Researcher: The target is an HTH cro/C1-type domain-containing protein: MRNKLIDKAIGMVGSQQKLAEICNVKQPSVWAWLHGKKKPSATSAKRIELATNGAIQANKLRPDLHEIFGEV
The starting antibody Fv is: VH: EVQLVESGGGLVQPGGSLRLSCAASGFTLRDELIHWVRQAPGKGLEWVAYIEWLFGFISYADSVKGRFTISADTSKNTAYLQMNSLRAEDTAVYYCARLGTLGRKTKSRGYWGQGTLVTVSS VL: DIQMTQSPSSLSASVGDRVTITCRASQSIDGPVAWYQQKPGKAPKLLIYSPSTLQSGVPSRFSGSRSGTDFTLTISSLQPEDFATYYCQQNISFVSTFGQGTKVEIK

Folding the sequences together gives this model.
Amino acid sequence: MRNKLIDKAIGMVGSQQKLAEICNVKQPSVWAWLHGKKKPSATSAKRIELATNGAIQANKLRPDLHEIFGEV
Amino acid sequence: EVQLVESGGGLVQPGGSLRLSCAASGFTLRDELIHWVRQAPGKGLEWVAYIEWLFGFISYADSVKGRFTISADTSKNTAYLQMNSLRAEDTAVYYCARLGTLGRKTKSRGYWGQGTLVTVSS
Amino acid sequence: DIQMTQSPSSLSASVGDRVTITCRASQSIDGPVAWYQQKPGKAPKLLIYSPSTLQSGVPSRFSGSRSGTDFTLTISSLQPEDFATYYCQQNISFVSTFGQGTKVEIK
């Protein structure tokens, strides 16, 4: 299933390639996040949060990492 | 409540160094990103740097890269800006601030310190 | 880096006027923008974050909007306390940039 938060982050930064550069990963990783094949790492989730000025929150990208990002 | 207090400004000669401090209260620097922003006399706002302590993300404006270093001591809830190789164009009021975009915790959004003046003059 | 070009650099207006200030980003991106008010001798005050969300305690006469790379701050009916300098600001890709400012003066 398409990840709506990743889709929004891509739109905010301009492209999948741009989001990959922001997260210091390869573009196929962003594609995998977008299509629900993989989850972004804790570090990537935080980079996305910072690059989007909090519009895309790390605790929503990774709700399973409650100990790191806290609850919503 | 939320408060930011800058200190460490003063008069320094070109090529000199200063360390600014930003003491935070009402939120923790562990959880929230902190910025340095400067304003030269009669001029607009210029972003300088930020630090996100938990993951170690740091960013600098091109005008200060290689000369300025931002850091934080979360045990003291204080951020620092080490300014080396100072130039006349670095003369400004330096603010620490929580800018208008935030991570998960938003109660400290938009808070600025009162600023500390750095004057670089022969 | 993304550059923010703010216009006008200054304007004169009367109490009750509708005032519009524009920031243009150098690239077409859907990024958050903030607006700040600064009075002489004071630190800036956050008015709007994201393109249109008012900070708590900010009067409803302030509004923000976006069209493409243009971001607009509007004051629907200027009040005496609104004479100040206004700055836009954007963070994207770990870089923050301010517009050069717009000084709003009494006519």
């Amino acid at each position: 299933m398409r990840n709506k938060l990743i889709d929004k982050a891509i739109g905010m930064v301009g492209s999948q390639q741009k989001l990959a550069e922001i997260c210091n990963v390869k573009q196929p990783s962003v594609w995998a996040w977008l299509h629900g094949k993989k989850k972004p790492s804790a570090t990537s989730a935080k980079r996305i949060e910072l690059a989007t000025n909090g519009a895309i929150q790390a605790n929503k990208l990774r709700p399973d990492l409650h100990e790191i990002f806290g609850e919503v | 409540e939320v408060q930011l207090v800058e200190s460490g400004g003063g008069l320094v000669q070109p090529g000199g160094s200063l360390r600014l401090s930003c003491a935070a209260s009402g939120f923790t620097l562990r959880d929230e990103l902190i910025h340095w922003v400067r304003q030269a006399p009669g001029k607009g706002l210029e972003w300088v740097a930020y630090i996100e302590w938990l993951f170690g993300f740091i960013s600098y404006a091109d005008s200060v890269k290689g000369r300025f270093t931002i850091s934080a001591d979360t045990s003291k809830n204080t951020a620092y800006l080490q300014m080396n190789s100072l130039r006349a164009e670095d003369t400004a009021v330096y603010y620490c601030a929580r800018l208008g975009t935030l991570g998960r915790k938003t109660k400290s959004r938009g808070y600025w310190g009162q600023g500390t003046l750095v004057t670089v003059s022969s | 880096d993304i550059q923010m070009t703010q216009s006008p650099s200054s304007l004169s207006a009367s109490v009750g006027d509708r005032v519009t200030i524009t920031c243009r980003a150098s690239q077409s991106i859907d990024g958050p923008v903030a607006w700040y008010q600064q009075k002489p001798g004071k630190a800036p005050k956050l008015l709007i974050y994201s393109p249109s969300t008012l900070q708590s305690g900010v009067p409803s006469r302030f509004s923000g909007s976006r069209s493409g790379t243009d971001f607009t701050l509007t004051i629907s009916s200027l009040q005496p306390e609104d004479f100040a300098t206004y700055y836009c600001q954007q963070n994207i890709s770990f870089v923050s940039t301010f517009g050069q400012g717009t000084k709003v003066e009494i006519k």
Where do they meet?

Modeller: On a mostly helical surface. VH Phe55 lies against target Ala42, Thr43, Lys46, Ile68 and Phe69, and VL Phe94 against target Ile22, Arg47, Leu50 and Ala51. Both chains reach loop residue Asn53. Binder residues carry VH or VL, numbered sequentially along each chain; the rest are the target's. All structures and changes in binding here are predictions, not measurements.

Researcher: What does the first step, VH Glu52His with VH Thr101Ser, do?

Modeller: Predicted affinity is about unchanged, so the parent sequence stays. Histidine keeps glutamate's contact with Lys46 and adds Leu50, while the smaller serine only grazes Asn53. The pose shifts, exchanging VL Asn91's hydrogen bond to Asn53 for one from VH Leu102, so the changes may offset each other.

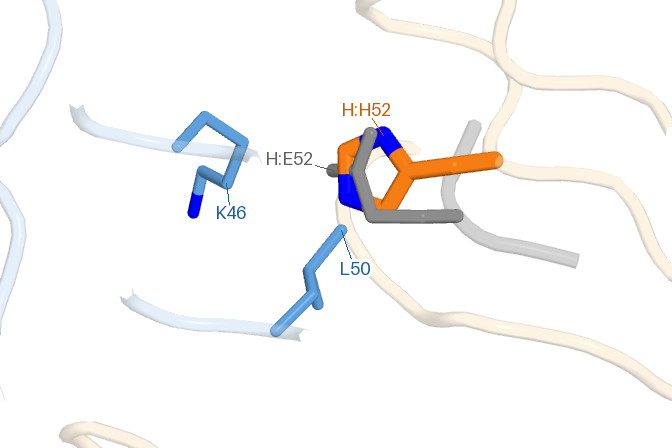
VH Glu52His beside Lys46 and Leu50, with the old side chain gray, the new one orange and target residues blue. In every panel, a dashed line is a polar contact in that particular model; a bond that most other predictions lack is treated as absent in the text.

Researcher: And VH Gly103Val with VL Ile92Phe?

Modeller: Predicted affinity rises, and both enter the parent sequence. Glycine only brushed Glu49, whereas valine rests against Gly54 and Gln57. VL position 92 goes from grazing Ala51 to no stable contact. Valine's added surface is a plausible cause, but the mutations are not separated.

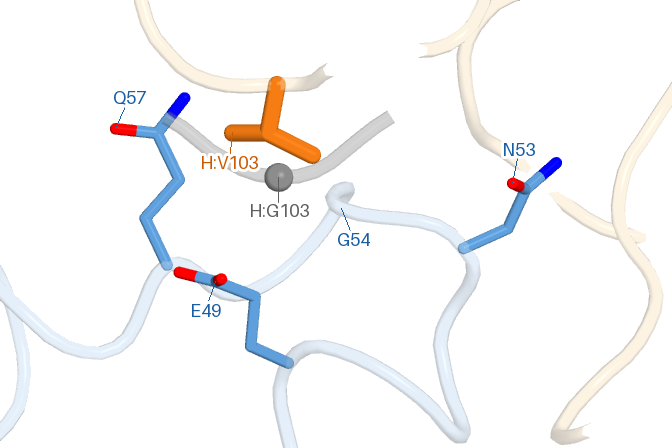
VH Gly103Val with target Glu49, Asn53, Gly54 and Gln57.

Researcher: What about VH Glu52His with VH Phe55Tyr?

Modeller: A large predicted loss. The parent residues both touch Lys46, with the phenyl ring also reaching Ile68 and Phe69, but the variant has no reliable placement to compare. The histidine was tolerated earlier, which casts suspicion on tyrosine.

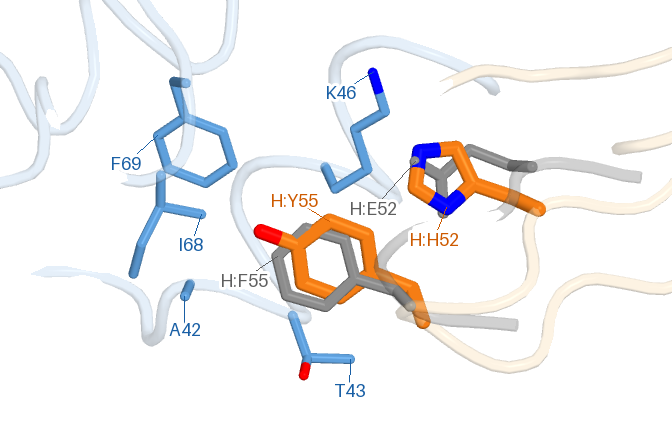
VH Phe55Tyr and VH Glu52His near target Ala42, Thr43, Lys46, Ile68 and Phe69.

Researcher: Suppose VH Phe55Tyr comes with VH Gly56Arg?

Modeller: Predicted affinity falls. Of the phenylalanine's contacts, tyrosine retains only Ala42, and VH position 56 has no lasting contact before or after. Losing the ring's fit may outweigh a new salt bridge between VH Arg104 and Glu49.

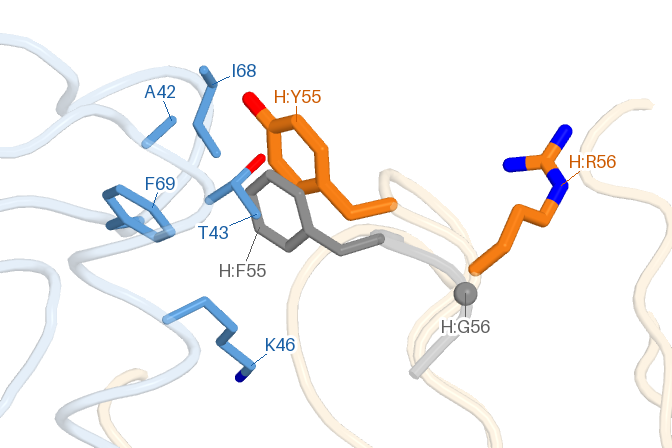
VH Phe55Tyr and VH Gly56Arg with target Ala42, Thr43, Lys46, Ile68 and Phe69.

Researcher: And VH Phe55Tyr with VH Leu102Gly?

Modeller: The pair is predicted to be very harmful. No dependable pose emerges, so contacts cannot explain it. The leucine had no steady partner in this parent, while the phenylalanine had a broad footprint.

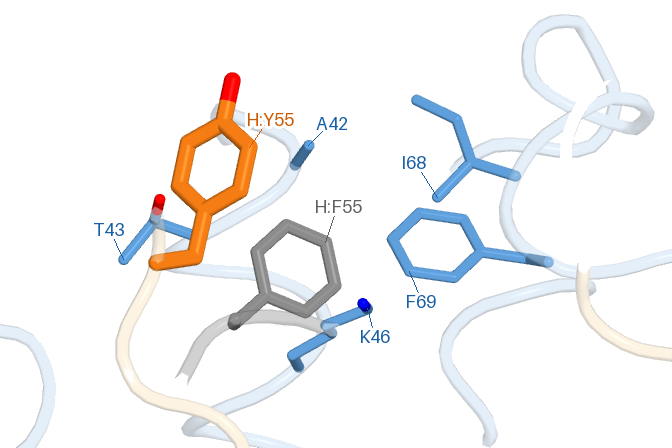
VH Phe55Tyr at target Ala42, Thr43, Lys46, Ile68 and Phe69.

Researcher: What follows from VL Ile29Arg with VL Phe94Ile?

Modeller: Predicted affinity decreases sharply, and the pose becomes uncertain. The original isoleucine made no regular target contact, but the ring lay against Ile22, Leu50 and Ala51. A smaller, branched side chain may cover that patch poorly, though the arginine could also disturb its own loop.

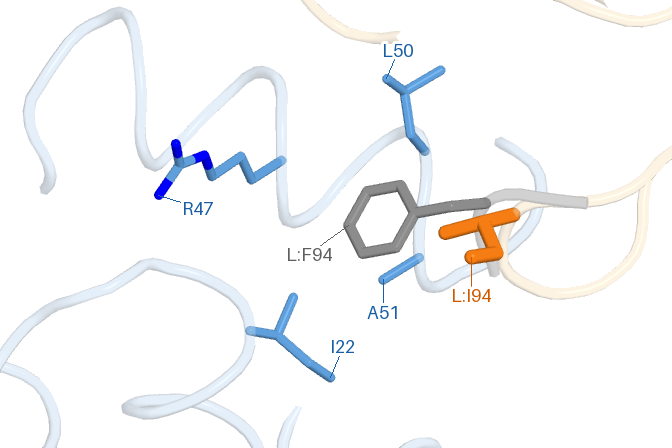
VL Phe94Ile beside target Ile22, Arg47, Leu50 and Ala51.

Researcher: How does VL Ser93Leu fare alone?

Modeller: It brings a predicted gain and is carried forward. Serine hydrogen-bonded to Ala51's backbone; leucine bonds there through its own backbone. The pose shifts, VH Arg104 forms a salt bridge with Glu49, and VH Glu32 is no longer close to that like charge. The benefit may come from this repositioning.

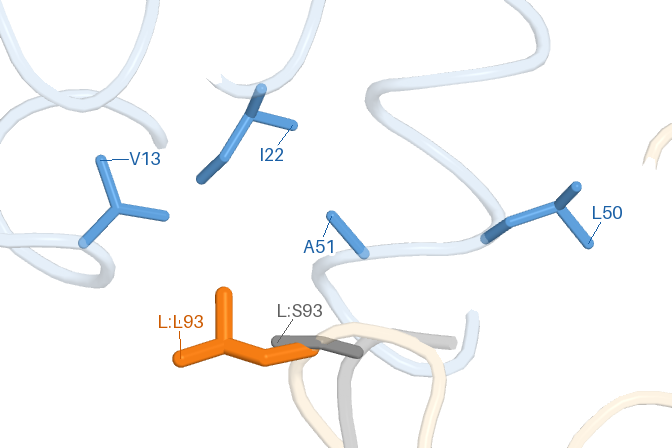
VL Ser93Leu with target Val13, Ile22, Leu50 and Ala51.

Researcher: What does the step combining VH Phe55Met and VL Phe92Trp give?

Modeller: Predicted affinity decreases. Methionine holds Ala42 and Lys46 but gives up Thr43, Ile68 and Phe69. VL Phe92 by now touches Met12 and Thr52, as does tryptophan. That suggests a flexible chain replaces the VH ring poorly, although neither mutation is isolated.

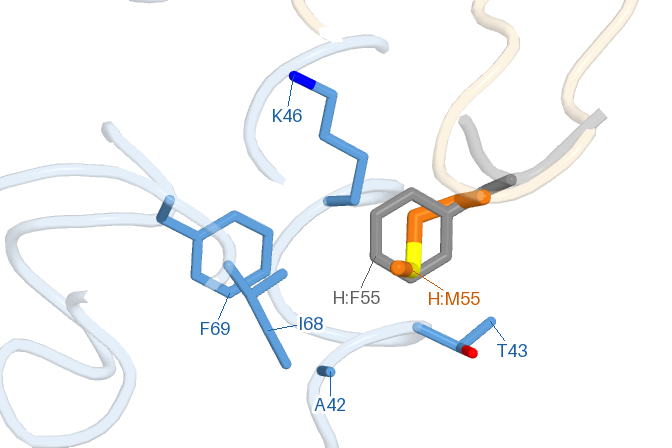
VH Phe55Met among target Ala42, Thr43, Lys46, Ile68 and Phe69.

Researcher: And VH Phe55Tyr by itself?

Modeller: Predicted affinity falls steeply. Tyrosine keeps most of the ring's neighbours but loses Ile68, and VL Asp30 leaves Met12. The only chemical addition is a hydroxyl, which probably crowds this largely nonpolar spot or is costly to strip of water.

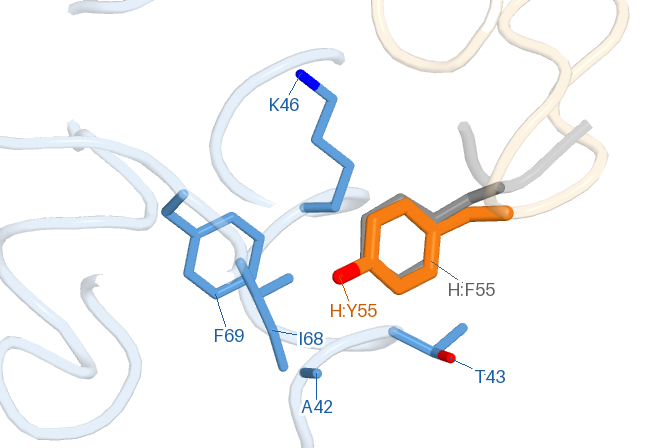
VH Phe55Tyr against target Ala42, Thr43, Lys46, Ile68 and Phe69.

Researcher: What happens with VL Phe94His?

Modeller: This single mutation gives a large predicted loss. Phenylalanine touched Ile22, Arg47, Leu50 and Ala51; with histidine the complex cannot be placed reliably. A smaller, polar ring presumably suits those mostly hydrophobic neighbours badly.

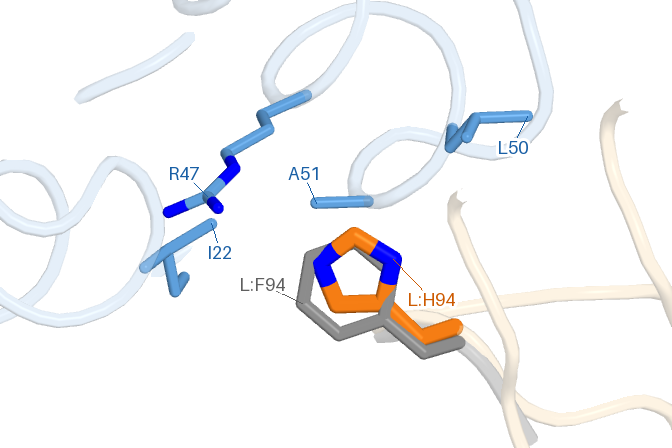
VL Phe94His near target Ile22, Arg47, Leu50 and Ala51.

Researcher: And VH Lys105Met with VL Phe94Val?

Modeller: Together they are predicted to be very harmful. Valine only skims Arg47 and loses the ring's other partners, while VH position 105 has no stable contact either way. The likely lesson is that this patch needs reach as well as hydrophobicity.

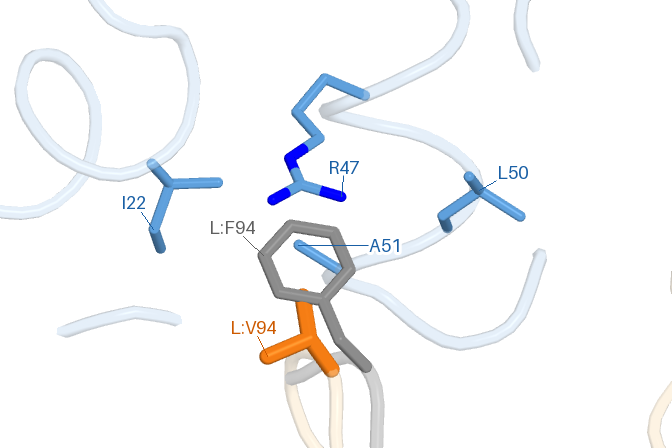
VL Phe94Val with target Ile22, Arg47, Leu50 and Ala51.

Researcher: What about VH Leu102Gly alone?

Modeller: Predicted affinity increases, and glycine joins the parent sequence. In the outgoing parent, leucine lay against Glu49, Leu50 and Asn53; glycine merely brushes Lys46 and Glu49. However, VL Asn91 gains a hydrogen bond to Asn53. Removing bulk may let the loops settle better, and the earlier paired loss now points toward the tyrosine.

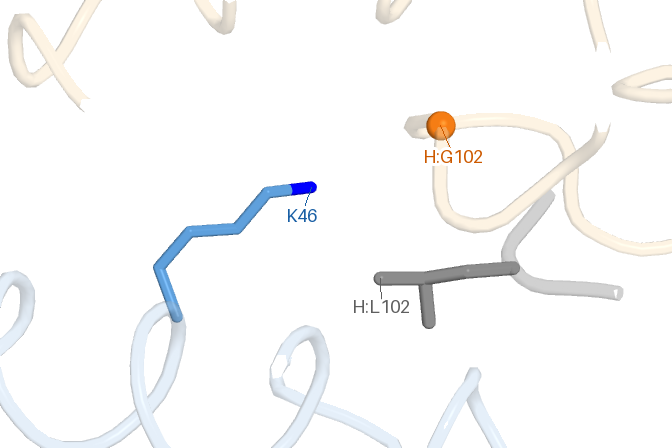
VH Leu102Gly near target Lys46, with the old binder laid onto the new pose.

Researcher: How does VH Phe55Tyr behave in this parent?

Modeller: Again there is a large predicted loss. Contact with Ile68 disappears once more, and a new salt bridge from VL Asp30 to Lys8 does not compensate. The hydroxyl seems unwelcome across these backgrounds.

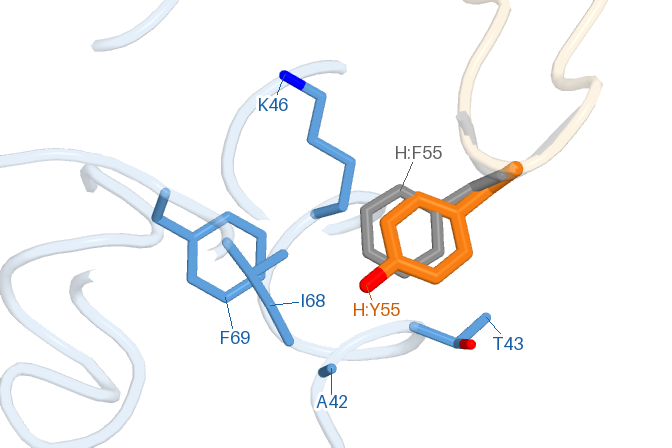
VH Phe55Tyr alongside target Ala42, Thr43, Lys46, Ile68 and Phe69.

Researcher: And VH Thr101Ser with VL Asp30Gly?

Modeller: Predicted affinity falls. Threonine touched Glu49 and Leu50 and bonded to Lys46 through its backbone; serine has a hydrogen bond to Asn53 instead. Aspartate rested on Met12, while glycine only grazes Met12 and Ala55. Both lose contact surface, so either could be responsible.

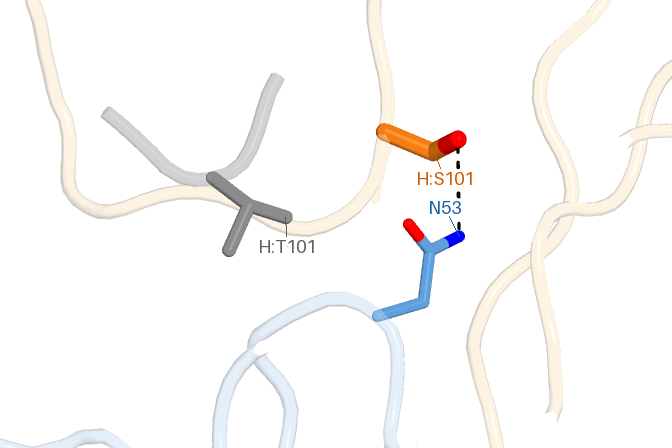
VH Thr101Ser beside target Asn53, with the old binder laid onto the new pose.

Researcher: What comes of VL Ile29Leu with VL Asn91Gly?

Modeller: The step is predicted to be helpful, and both are kept. VL position 29 stays without steady contact. Glycine surrenders asparagine's hydrogen bond to Asn53 and only brushes it and Leu50, but VH Thr101 now bonds to Asn53. VL Phe92 also reaches Val13, and VH Arg104 meets Phe69. Freed space may allow this fit, though the credit cannot be divided.

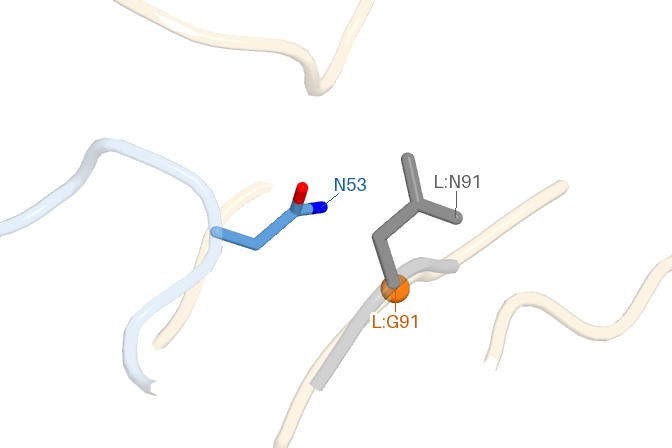
VL Asn91Gly next to target Asn53.

Researcher: And VH Gly56Arg alone?

Modeller: It is predicted to be harmless but no real gain, so the parent sequence stands. Neither residue engages the target steadily, which suggests tyrosine drove the loss when these mutations were paired.

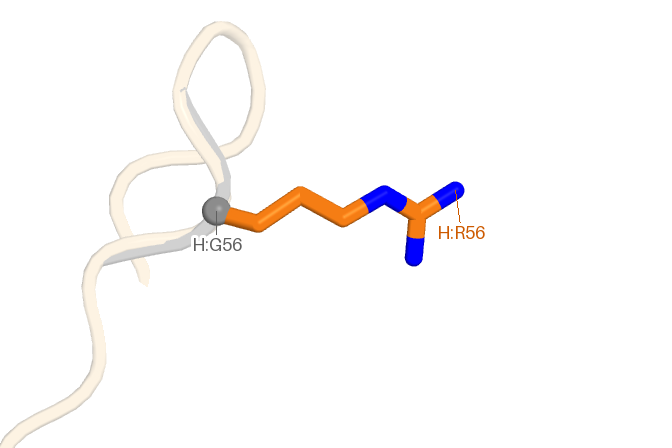
VH Gly56Arg, with no target residue close enough to be drawn.

Researcher: Which design is best overall?

Modeller: The one carrying VH Leu102Gly and Gly103Val with VL Ile29Leu, Asn91Gly, Ile92Phe and Ser93Leu. Its predicted affinity is far above the start's, and its modelled interface is confident.
Its sequence is: VH: EVQLVESGGGLVQPGGSLRLSCAASGFTLRDELIHWVRQAPGKGLEWVAYIEWLFGFISYADSVKGRFTISADTSKNTAYLQMNSLRAEDTAVYYCARLGTGVRKTKSRGYWGQGTLVTVSS VL: DIQMTQSPSSLSASVGDRVTITCRASQSLDGPVAWYQQKPGKAPKLLIYSPSTLQSGVPSRFSGSRSGTDFTLTISSLQPEDFATYYCQQGFLFVSTFGQGTKVEIK

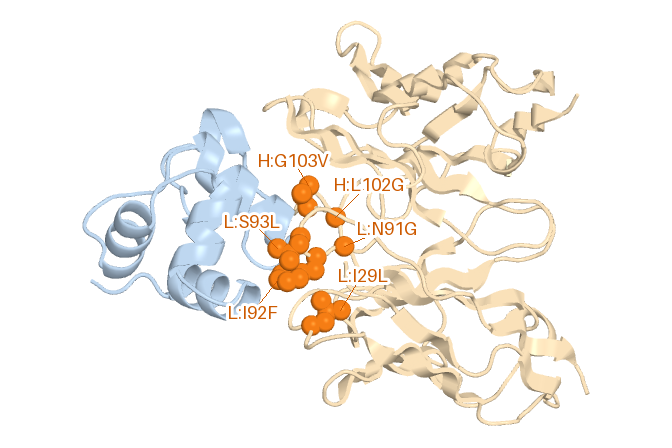
The whole final complex, target pale blue and binder pale orange, with side chains that differ from the start as orange spheres.

Researcher: So what does this target want from a binder?

Modeller: The predictions favor phenylalanine at VH 55, against Ala42, Thr43, Lys46, Ile68 and Phe69, and at VL 94, against Ile22, Arg47, Leu50 and Ala51. VH Phe57 and VH Leu33 also cover Leu50, though neither is varied, and VL Phe92 extends the hydrophobic contact to Met12 and Val13.

Around these, the favored design has a hydrogen bond from VH Thr101 to Asn53, a salt bridge from VH Arg104 to Glu49, and a backbone bond from VL Leu93 to Ala51. Glycine is preferred to leucine at VH 102 and, with less certainty, to asparagine at VL 91.

The predictions argue against trimming VH Thr101 and VL Asp30 together, and most strongly against a hydroxyl on the ring at VH 55 or a smaller or polar side chain at VL 94.